Target: UPF0102 protein E4H42_03400, from Chromatiales.

Target sequence: MEYRRTGLVGQRAEQFAFGYLQKHGLRPIARNFHRRGGEIDLIMLDGECLTFIEVRYRASTAFGSASQTVDFHKQRKIIRTAALFVAQSRRYATHTMRFDIVAIEGSEELNVEWIKDAFRPNNSTL

Starting binder sequence: MEELIIKILELIKDIGEAVEKNPRSRPRFEFFVSTVIQVIYSYASSSSSSSDDEEEILEDLLEILEILENFYEEIKSQ

Backbone model:
Amino acid sequence: MEYRRTGLVGQRAEQFAFGYLQKHGLRPIARNFHRRGGEIDLIMLDGECLTFIEVRYRASTAFGSASQTVDFHKQRKIIRTAALFVAQSRRYATHTMRFDIVAIEGSEELNVEWIKDAFRPNNSTL
Amino acid sequence: MEELIIKILELIKDIGEAVEKNPRSRPRFEFFVSTVIQVIYSYASSSSSSSDDEEEILEDLLEILEILENFYEEIKSQ
């Protein structure tokens, strides 16, 4: 029976998501950007779209689980942290913005689900 | 809290008028406005009754105010 280090799966999941997105043409901008209690796992460019990516990992403990969403409080922190990122640089003044989720599932075989535009600050009618 | 929200909304109105004169700033403006709306919505719909949540919302609004003020000065100087 072998015991392995805990925590490496999360690190591998983020790296796997990063490689997956690069293969799909996204260009890296920043990783693990954080400000005042909020963190964004990956910031990448999809063409002229500045994309903020949350990487979710779970072992396959329940096939078909719909736990791909980010709860409301986490969404608020991610959105605020993205606003701080955009505010500190004029480089992205004309870029559009998008929030994606990349869900990584499994242990030996990692499966990827990329959910584009998974959430956004709603600026339509109240 | 409501006074801060009113101040932020008034600032958004002023910035919107400036953005009409400098439309290349529109994507950032729209992103900041969307962020403000979500934070305000969080406050209005918070029934979790956690004082920590309310304090986080206040901190978020204060940071947003600073972001908006700096943004306004930036686009006025263009």

All structures and binding effects here are predictions from computer models of the interface, not measurements.

## Variant 1: E59W, D60E

The edits replace two acidic residues in binder helix 3. Neither has assignable contacts, because the starting design, which serves as the current lead, cannot be placed reliably on the target. Once E59W and D60E are made, the predicted interaction is undermined. The variant is also unplaced, so no contact explains the decline.

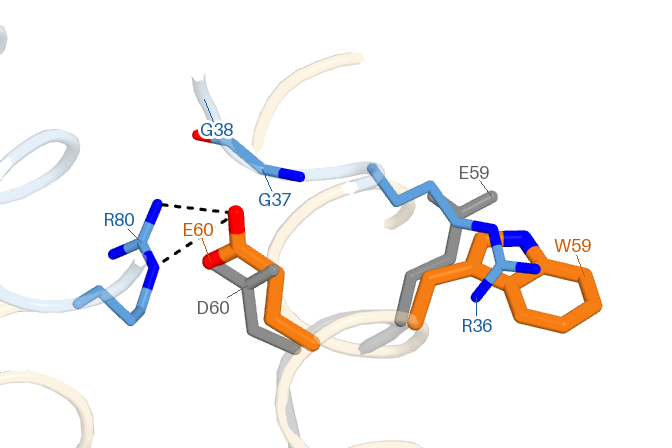
D60E and E59W near target Arg36 and Arg80, with the old binder laid onto the new pose, old side chains gray, new ones orange and target residues blue. Dashes in these pictures mark polar contacts in a single prediction; some don't hold up in repeat predictions, and the text doesn't count them.

## Variant 2: R28L, Q38D

Binder Arg28 and Gln38, both in helix 2, have no established partners. Engineered into the current lead, R28L and Q38D loosen predicted binding. They remove a positive charge and add a negative one, but the pose is too uncertain to link either change to the result.

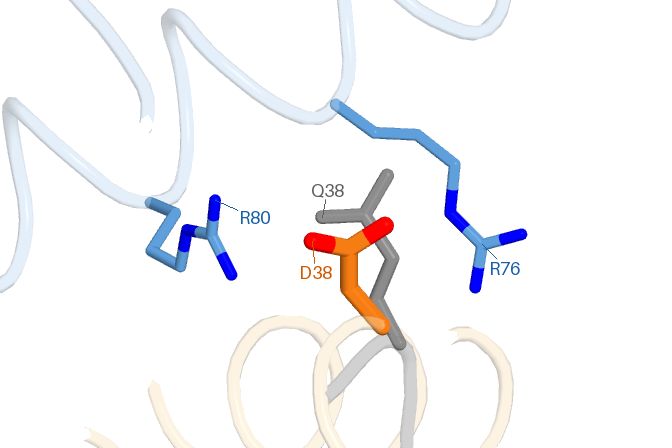
Q38D near target Arg76 and Arg80, with the old binder laid onto the new pose.

## Variant 3: F31M, Y41R, E63Q

These edits replace two aromatic residues in binder helix 2 and neutralize an acid in helix 3, all without known contacts. For this variant, we would expect weaker binding than the current lead's. No dependable pose emerges, and the three effects cannot be separated.

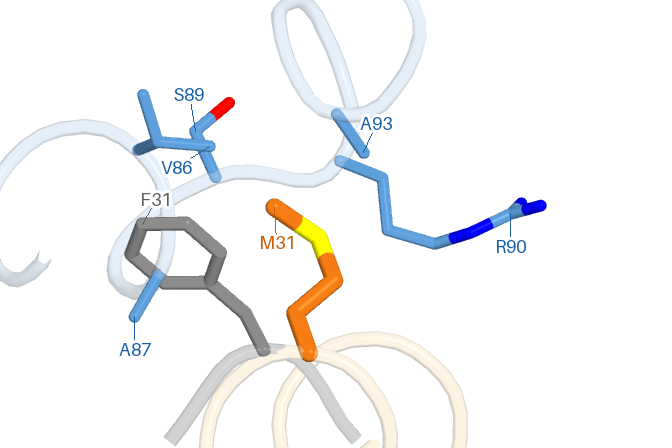
F31M near target Val86, Ala87 and Ala93, with the old binder laid onto the new pose.

## Variant 4: E56R, E74D

In binder helix 3, the charge of Glu56 is reversed and Glu74 is shortened; neither has a defined contact. With these edits, the binder is predicted to hold the target less firmly. Its placement remains uncertain, leaving the cause open.

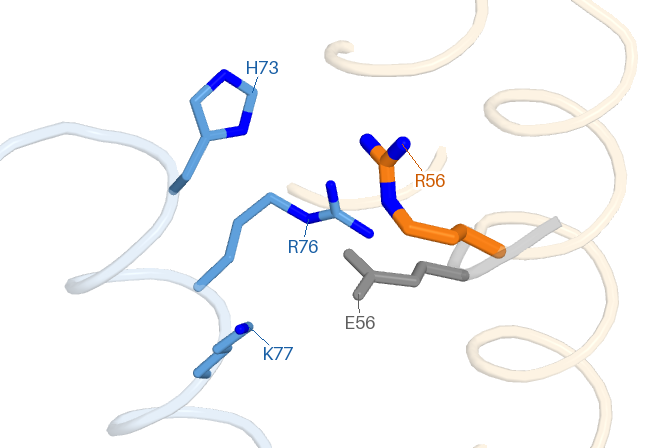
E56R near target His73, Arg76 and Lys77.

## Variant 5: P27N, Q38W, I57E

The edits alter binder Pro27 and Gln38 in helix 2 and Ile57 in helix 3, whose partners are unknown. Bearing these substitutions, the binder is predicted to bind with roughly unchanged strength. The interface is still unresolved, and the starting design remains the current lead.

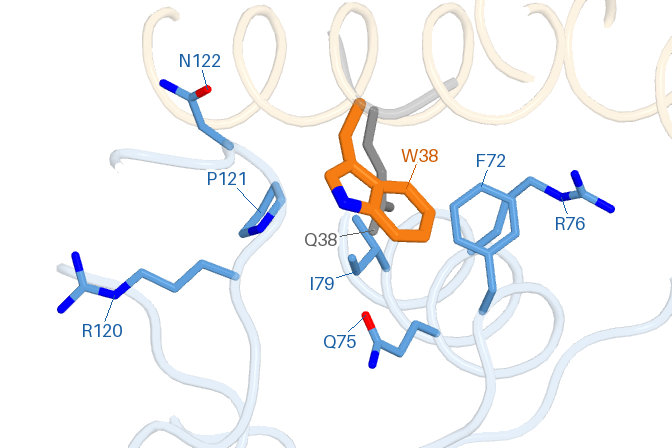
Q38W near target Phe72, Arg76, Ile79 and Pro121.

## Variant 6: E59D

Binder Glu59, in helix 3 and without an assigned partner, is shortened by one methylene. According to the prediction, this variant binds about as well as the current lead. Asp59 forms a salt bridge with target Arg36, a loop residue, but the pairing brings no clear advantage and the edit is not retained.

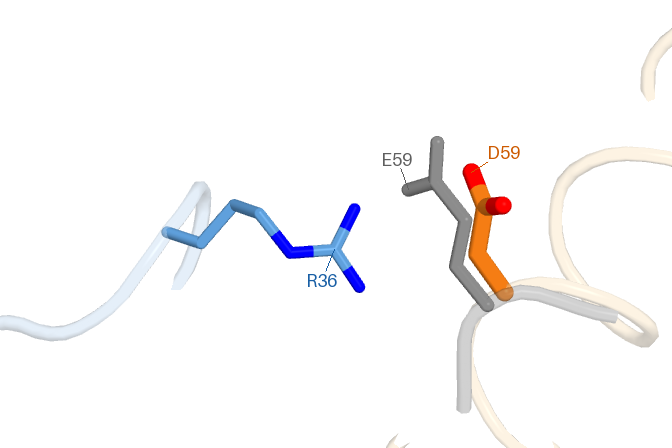
E59D near target Arg36.

## Variant 7: R28Y, D60I

Two charged binder residues with no known contacts, Arg28 and Asp60, give way to uncharged ones. Once these edits are made, the modelled interaction is weakened. There is no trustworthy pose from which to infer a reason.

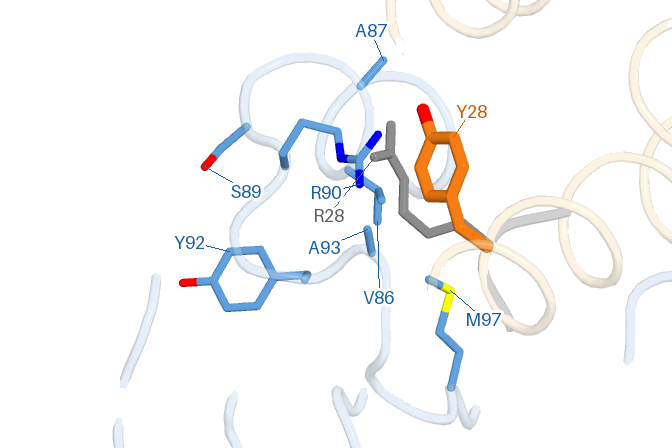
R28Y near target Val86, Arg90, Tyr92 and Ala93.

## Variant 8: F31L

Binder Phe31, in helix 2 and so far without defined contacts, becomes a smaller, branched leucine. Introduced into the current lead, F31L greatly tightens predicted binding. The binder now has a well-defined pose, with Leu31 against target Ile79, Ala82, Ala83, Phe99 and Pro121. Leucine probably fits this nonpolar patch between helix and strand more readily than a rigid aromatic ring does. The variant becomes the current lead.

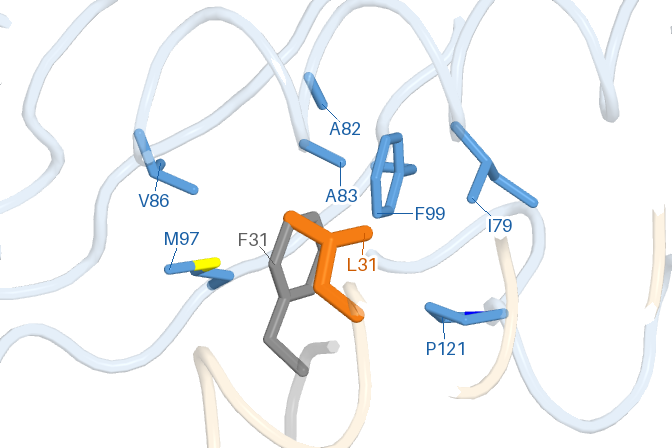
F31L among target Ile79, Ala82, Ala83, Phe99 and Pro121.

## Variant 9: R28V

Binder Arg28 hydrogen-bonds to the backbone of target Ala93 and rests against Ala93 and Met97. For the R28V variant, we would expect weaker binding than the current lead's. Val28 touches target Val86 and Ala93, but its side chain cannot hydrogen-bond, a likely reason for the decline. Nearby, binder Leu31 trades target Ile79 for Val86 and Met97, and binder Phe32 loses Val86.

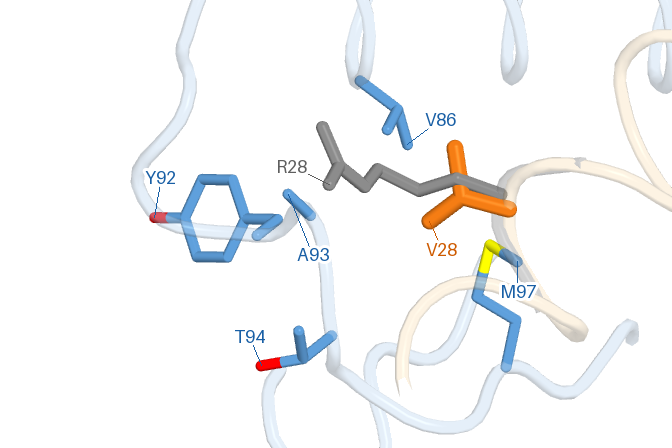
R28V near target Val86, Ala93 and Met97.

## Variant 10: F32Y, S34G

In binder helix 2, Phe32 lies against target Ala83, Val86 and Ala87, while Ser34 contacts target Pro121 and hydrogen-bonds to its backbone. With F32Y and S34G, the binder is predicted to hold the target more firmly. Tyr32 keeps Ala83 and Ala87, and Gly34 only grazes target Ile79, Pro121 and Asn122.

Binder Pro27 gains target His95. Binder Arg28 and Leu31 both gain Val86, while losing Met97 and Ile79, respectively. The helix may be settling into a better position, although neither edit can be credited alone. Both are carried forward in the current lead.

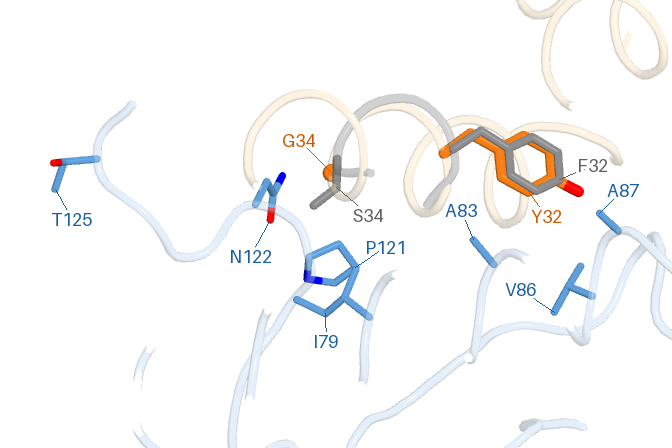
F32Y and S34G near target Ala83, Ala87, Pro121 and Asn122.

## Variant 11: R28M

Binder Arg28 now contacts target Val86 and Ala93 and retains its hydrogen bond to the Ala93 backbone. Bearing R28M, the binder is predicted to bind far less strongly. Met28 touches the same two residues but forms no such bond. This suggests that arginine's charged, hydrogen-bonding tip supplies something that nonpolar contact cannot.

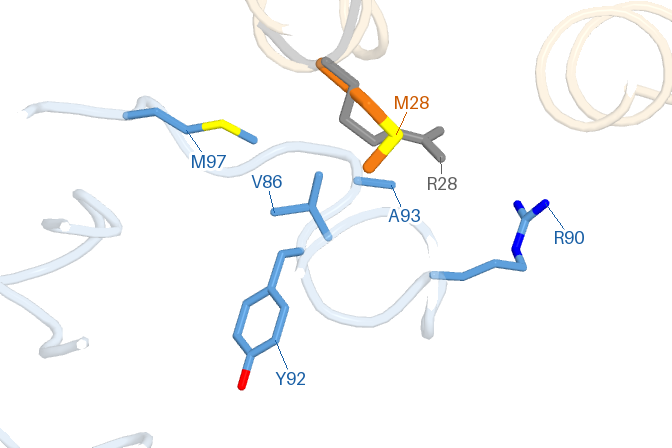
R28M near target Val86, Ala93 and Met97.

## Variant 12: Y32L, I67S

Binder Tyr32 covers target Ala83 and Ala87, and binder Ile67, from helix 3, meets Leu84 and Ala87 on the same target helix. According to the prediction, this variant binds far worse than the current lead. It can no longer be placed reliably. Shrinking both side chains plausibly leaves this nonpolar surface poorly covered.

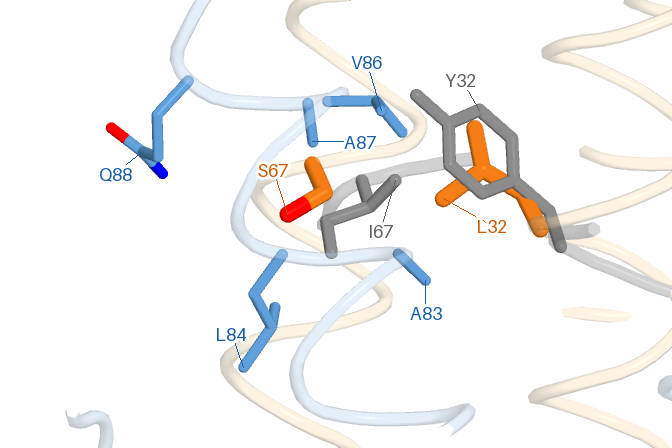
Y32L and I67S near target Ala83, Leu84 and Ala87.

## Variant 13: R28V, Q38F

Binder Arg28 engages target Val86 and Ala93, while binder Gln38 lies along target Arg76 and Ile79 and hydrogen-bonds to the Pro121 backbone. Once R28V and Q38F are made, the predicted interaction is undermined. Val28 adds target Met97 and Phe38 adds Phe72, but both backbone hydrogen bonds disappear. R28V was unfavorable alone in an earlier lead, so Phe38 need not be responsible.

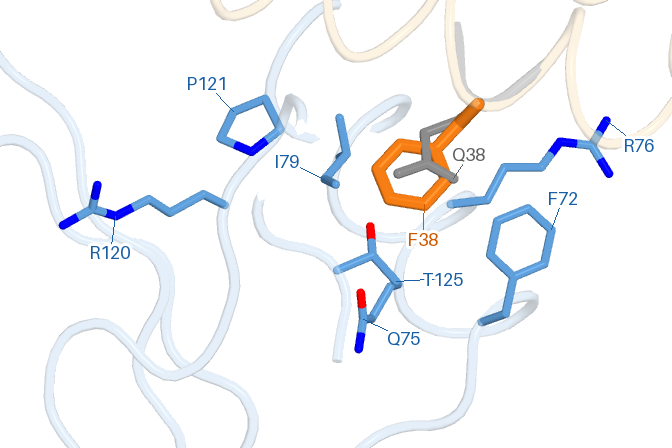
Q38F near target Phe72, Arg76, Ile79 and Pro121.

## Variant 14: D60S

Binder Asp60, in helix 3, forms salt bridges with target Arg36, Arg76 and Arg80. Engineered into the current lead, D60S roughly preserves predicted binding. Ser60 makes only marginal contact with Arg36 and Arg80, so the contacts do not explain this tolerance. The salt bridges may do little more than repay the cost of stripping water from the charges. The edit is not retained.

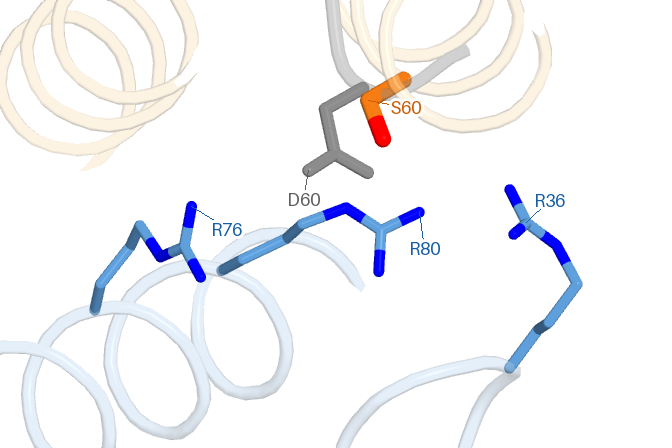
D60S near target Arg36, Arg76 and Arg80.

## Variant 15: L31F, Y32L

Binder Leu31 sits among target Ala82, Ala83, Val86, Met97 and Phe99, with binder Tyr32 alongside on Ala83 and Ala87. For this variant, we would expect much weaker binding than the current lead's. The defined pose is lost, consistent with the uncertain placement of earlier Phe31 designs. Y32L also appears in variant 12, which loses its pose too, so either edit may contribute.

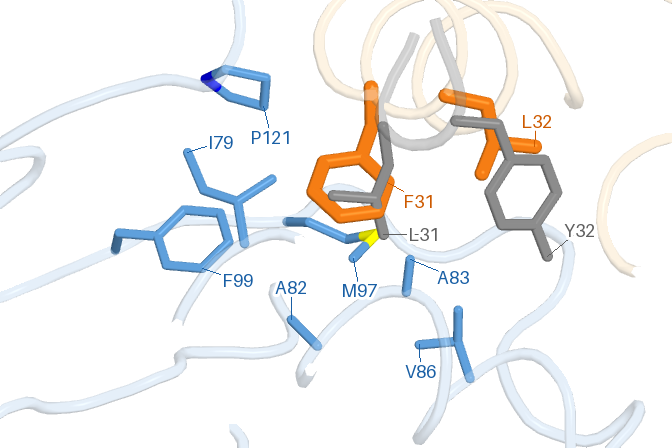
L31F and Y32L near target Ala82, Ala83, Val86, Met97 and Phe99.

## Variant 16: P27R, Q38L, E74W

Binder Pro27 rests on target His95 and Thr96, and binder Gln38 contacts target Arg76, Ile79 and the Pro121 backbone. Binder Glu74 forms a salt bridge with target Arg90. With the three edits, the binder is predicted to hold the target much less firmly.

Arg27 only brushes target His95, Thr96 and Met97. Leu38 gains target Phe72 but loses the hydrogen bond, Trp74 touches Arg90 without pairing charges, and binder Arg28 loses target Val86. Several of these losses may add up.

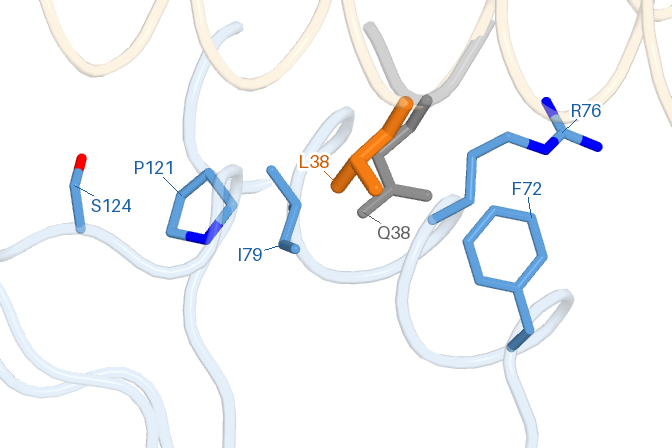
Q38L near target Phe72, Arg76, Ile79 and Pro121.

## Variant 17: G34N, I67T

Binder Gly34 makes little contact with the target, whereas binder Ile67 sits against target Leu84 and Ala87. Bearing G34N and I67T, the binder is predicted to bind far less strongly. Asn34 meets target Ile79 and Pro121, while Thr67 scarcely reaches Ala87. Binder Tyr32 gains target Val86, but binder Arg28 loses it and Pro27 loses target His95. Added bulk at position 34 may displace helix 2, and the smaller, polar Thr67 probably covers the target less well.

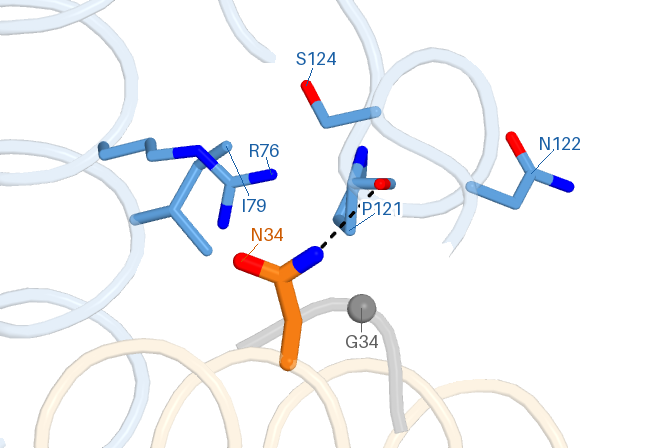
G34N near target Ile79, Pro121 and Asn122.

## Variant 18: T35A, Q38M, I67L

Binder Thr35 touches target Arg80, Gln38 contacts target Arg76, Ile79 and the Pro121 backbone, and Ile67 meets target Leu84 and Ala87. According to the prediction, this variant binds better than the current lead.

Ala35 lightly touches target Ile79 and Arg80. Met38 gives up the hydrogen bond but extends along target Phe72, Gln75, Arg76 and Ile79, and Leu67 adds target Ala83. Broader nonpolar packing along the target helix is a likely explanation, though no edit is tested alone. All three are carried forward in the current lead.

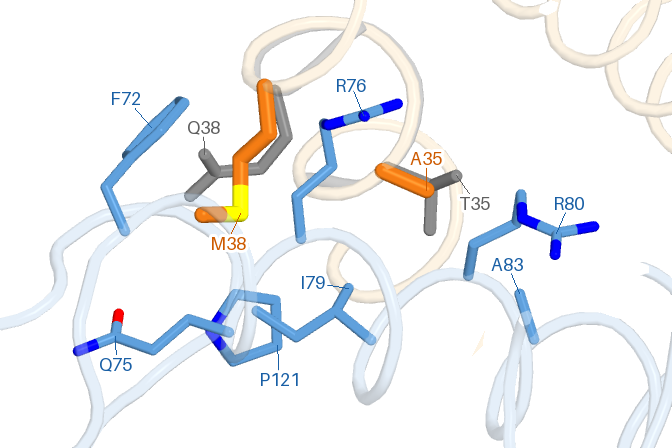
Q38M and T35A near target Phe72, Gln75, Arg76, Ile79 and Arg80.

## Variant 19: R28Y

Binder Arg28 still contacts target Val86 and Ala93 and hydrogen-bonds to the Ala93 backbone. Once R28Y is made, the predicted interaction is weakened. Tyr28 hydrogen-bonds to the backbones of target Val86, Ser89 and Tyr92 and touches Val86, Tyr92, Ala93 and Met97, while binder Tyr32 gains Val86.

However, binder Glu56 loses its salt bridge with target Arg76, and Glu59 no longer packs against target Arg36. Like valine and methionine, tyrosine lacks arginine's charge and its bond to Ala93, which may matter more than the added contacts.

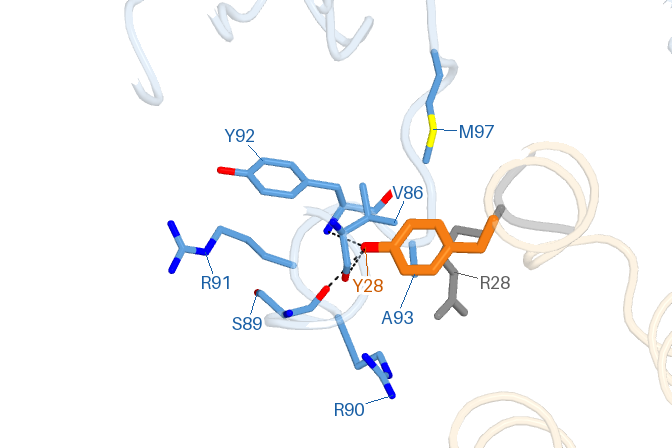
R28Y near target Val86, Ser89, Tyr92 and Ala93.

## Final design and target preferences

Variant 18 is the best design overall, combining F31L, F32Y, S34G, T35A, Q38M and I67L. It is predicted to bind far better than the starting design, through a confidently modelled interface.

Final binder sequence: MEELIIKILELIKDIGEAVEKNPRSRPRFELYVGAVIMVIYSYASSSSSSSDDEEEILEDLLEILELLENFYEEIKSQ

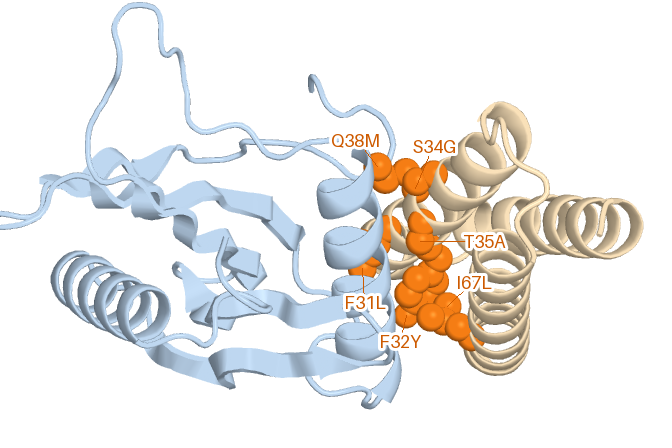
The final complex, with the target pale blue, the binder pale orange and side chains that differ from the start as orange spheres.

The predictions favor a nonpolar center built around leucine at binder position 31, facing target Ala82, Ala83, Val86, Met97, Phe99 and Pro121. They also favor arginine at binder position 28, hydrogen-bonded to the target Ala93 backbone. Single edits support both preferences.

Combined edits suggest, less firmly, an aromatic residue at binder position 32, small residues at 34 and 35, methionine at 38 along target Phe72 to Ile79, and leucine at 67 over target Ala83, Leu84 and Ala87. Binder Pro27 covers target His95 and Thr96.

Binder Glu56, Glu59, Asp60 and Glu63 complement target Arg36, Arg76 and Arg80, while binder Glu74 pairs with target Arg90. Acidic side chains suit these partners, although Asp60 can become serine with little predicted effect.

The predictions argue against phenylalanine at binder position 31 and uncharged replacements for Arg28. More tentatively, they disfavor leucine at 32, asparagine at 34 and small polar residues at 67.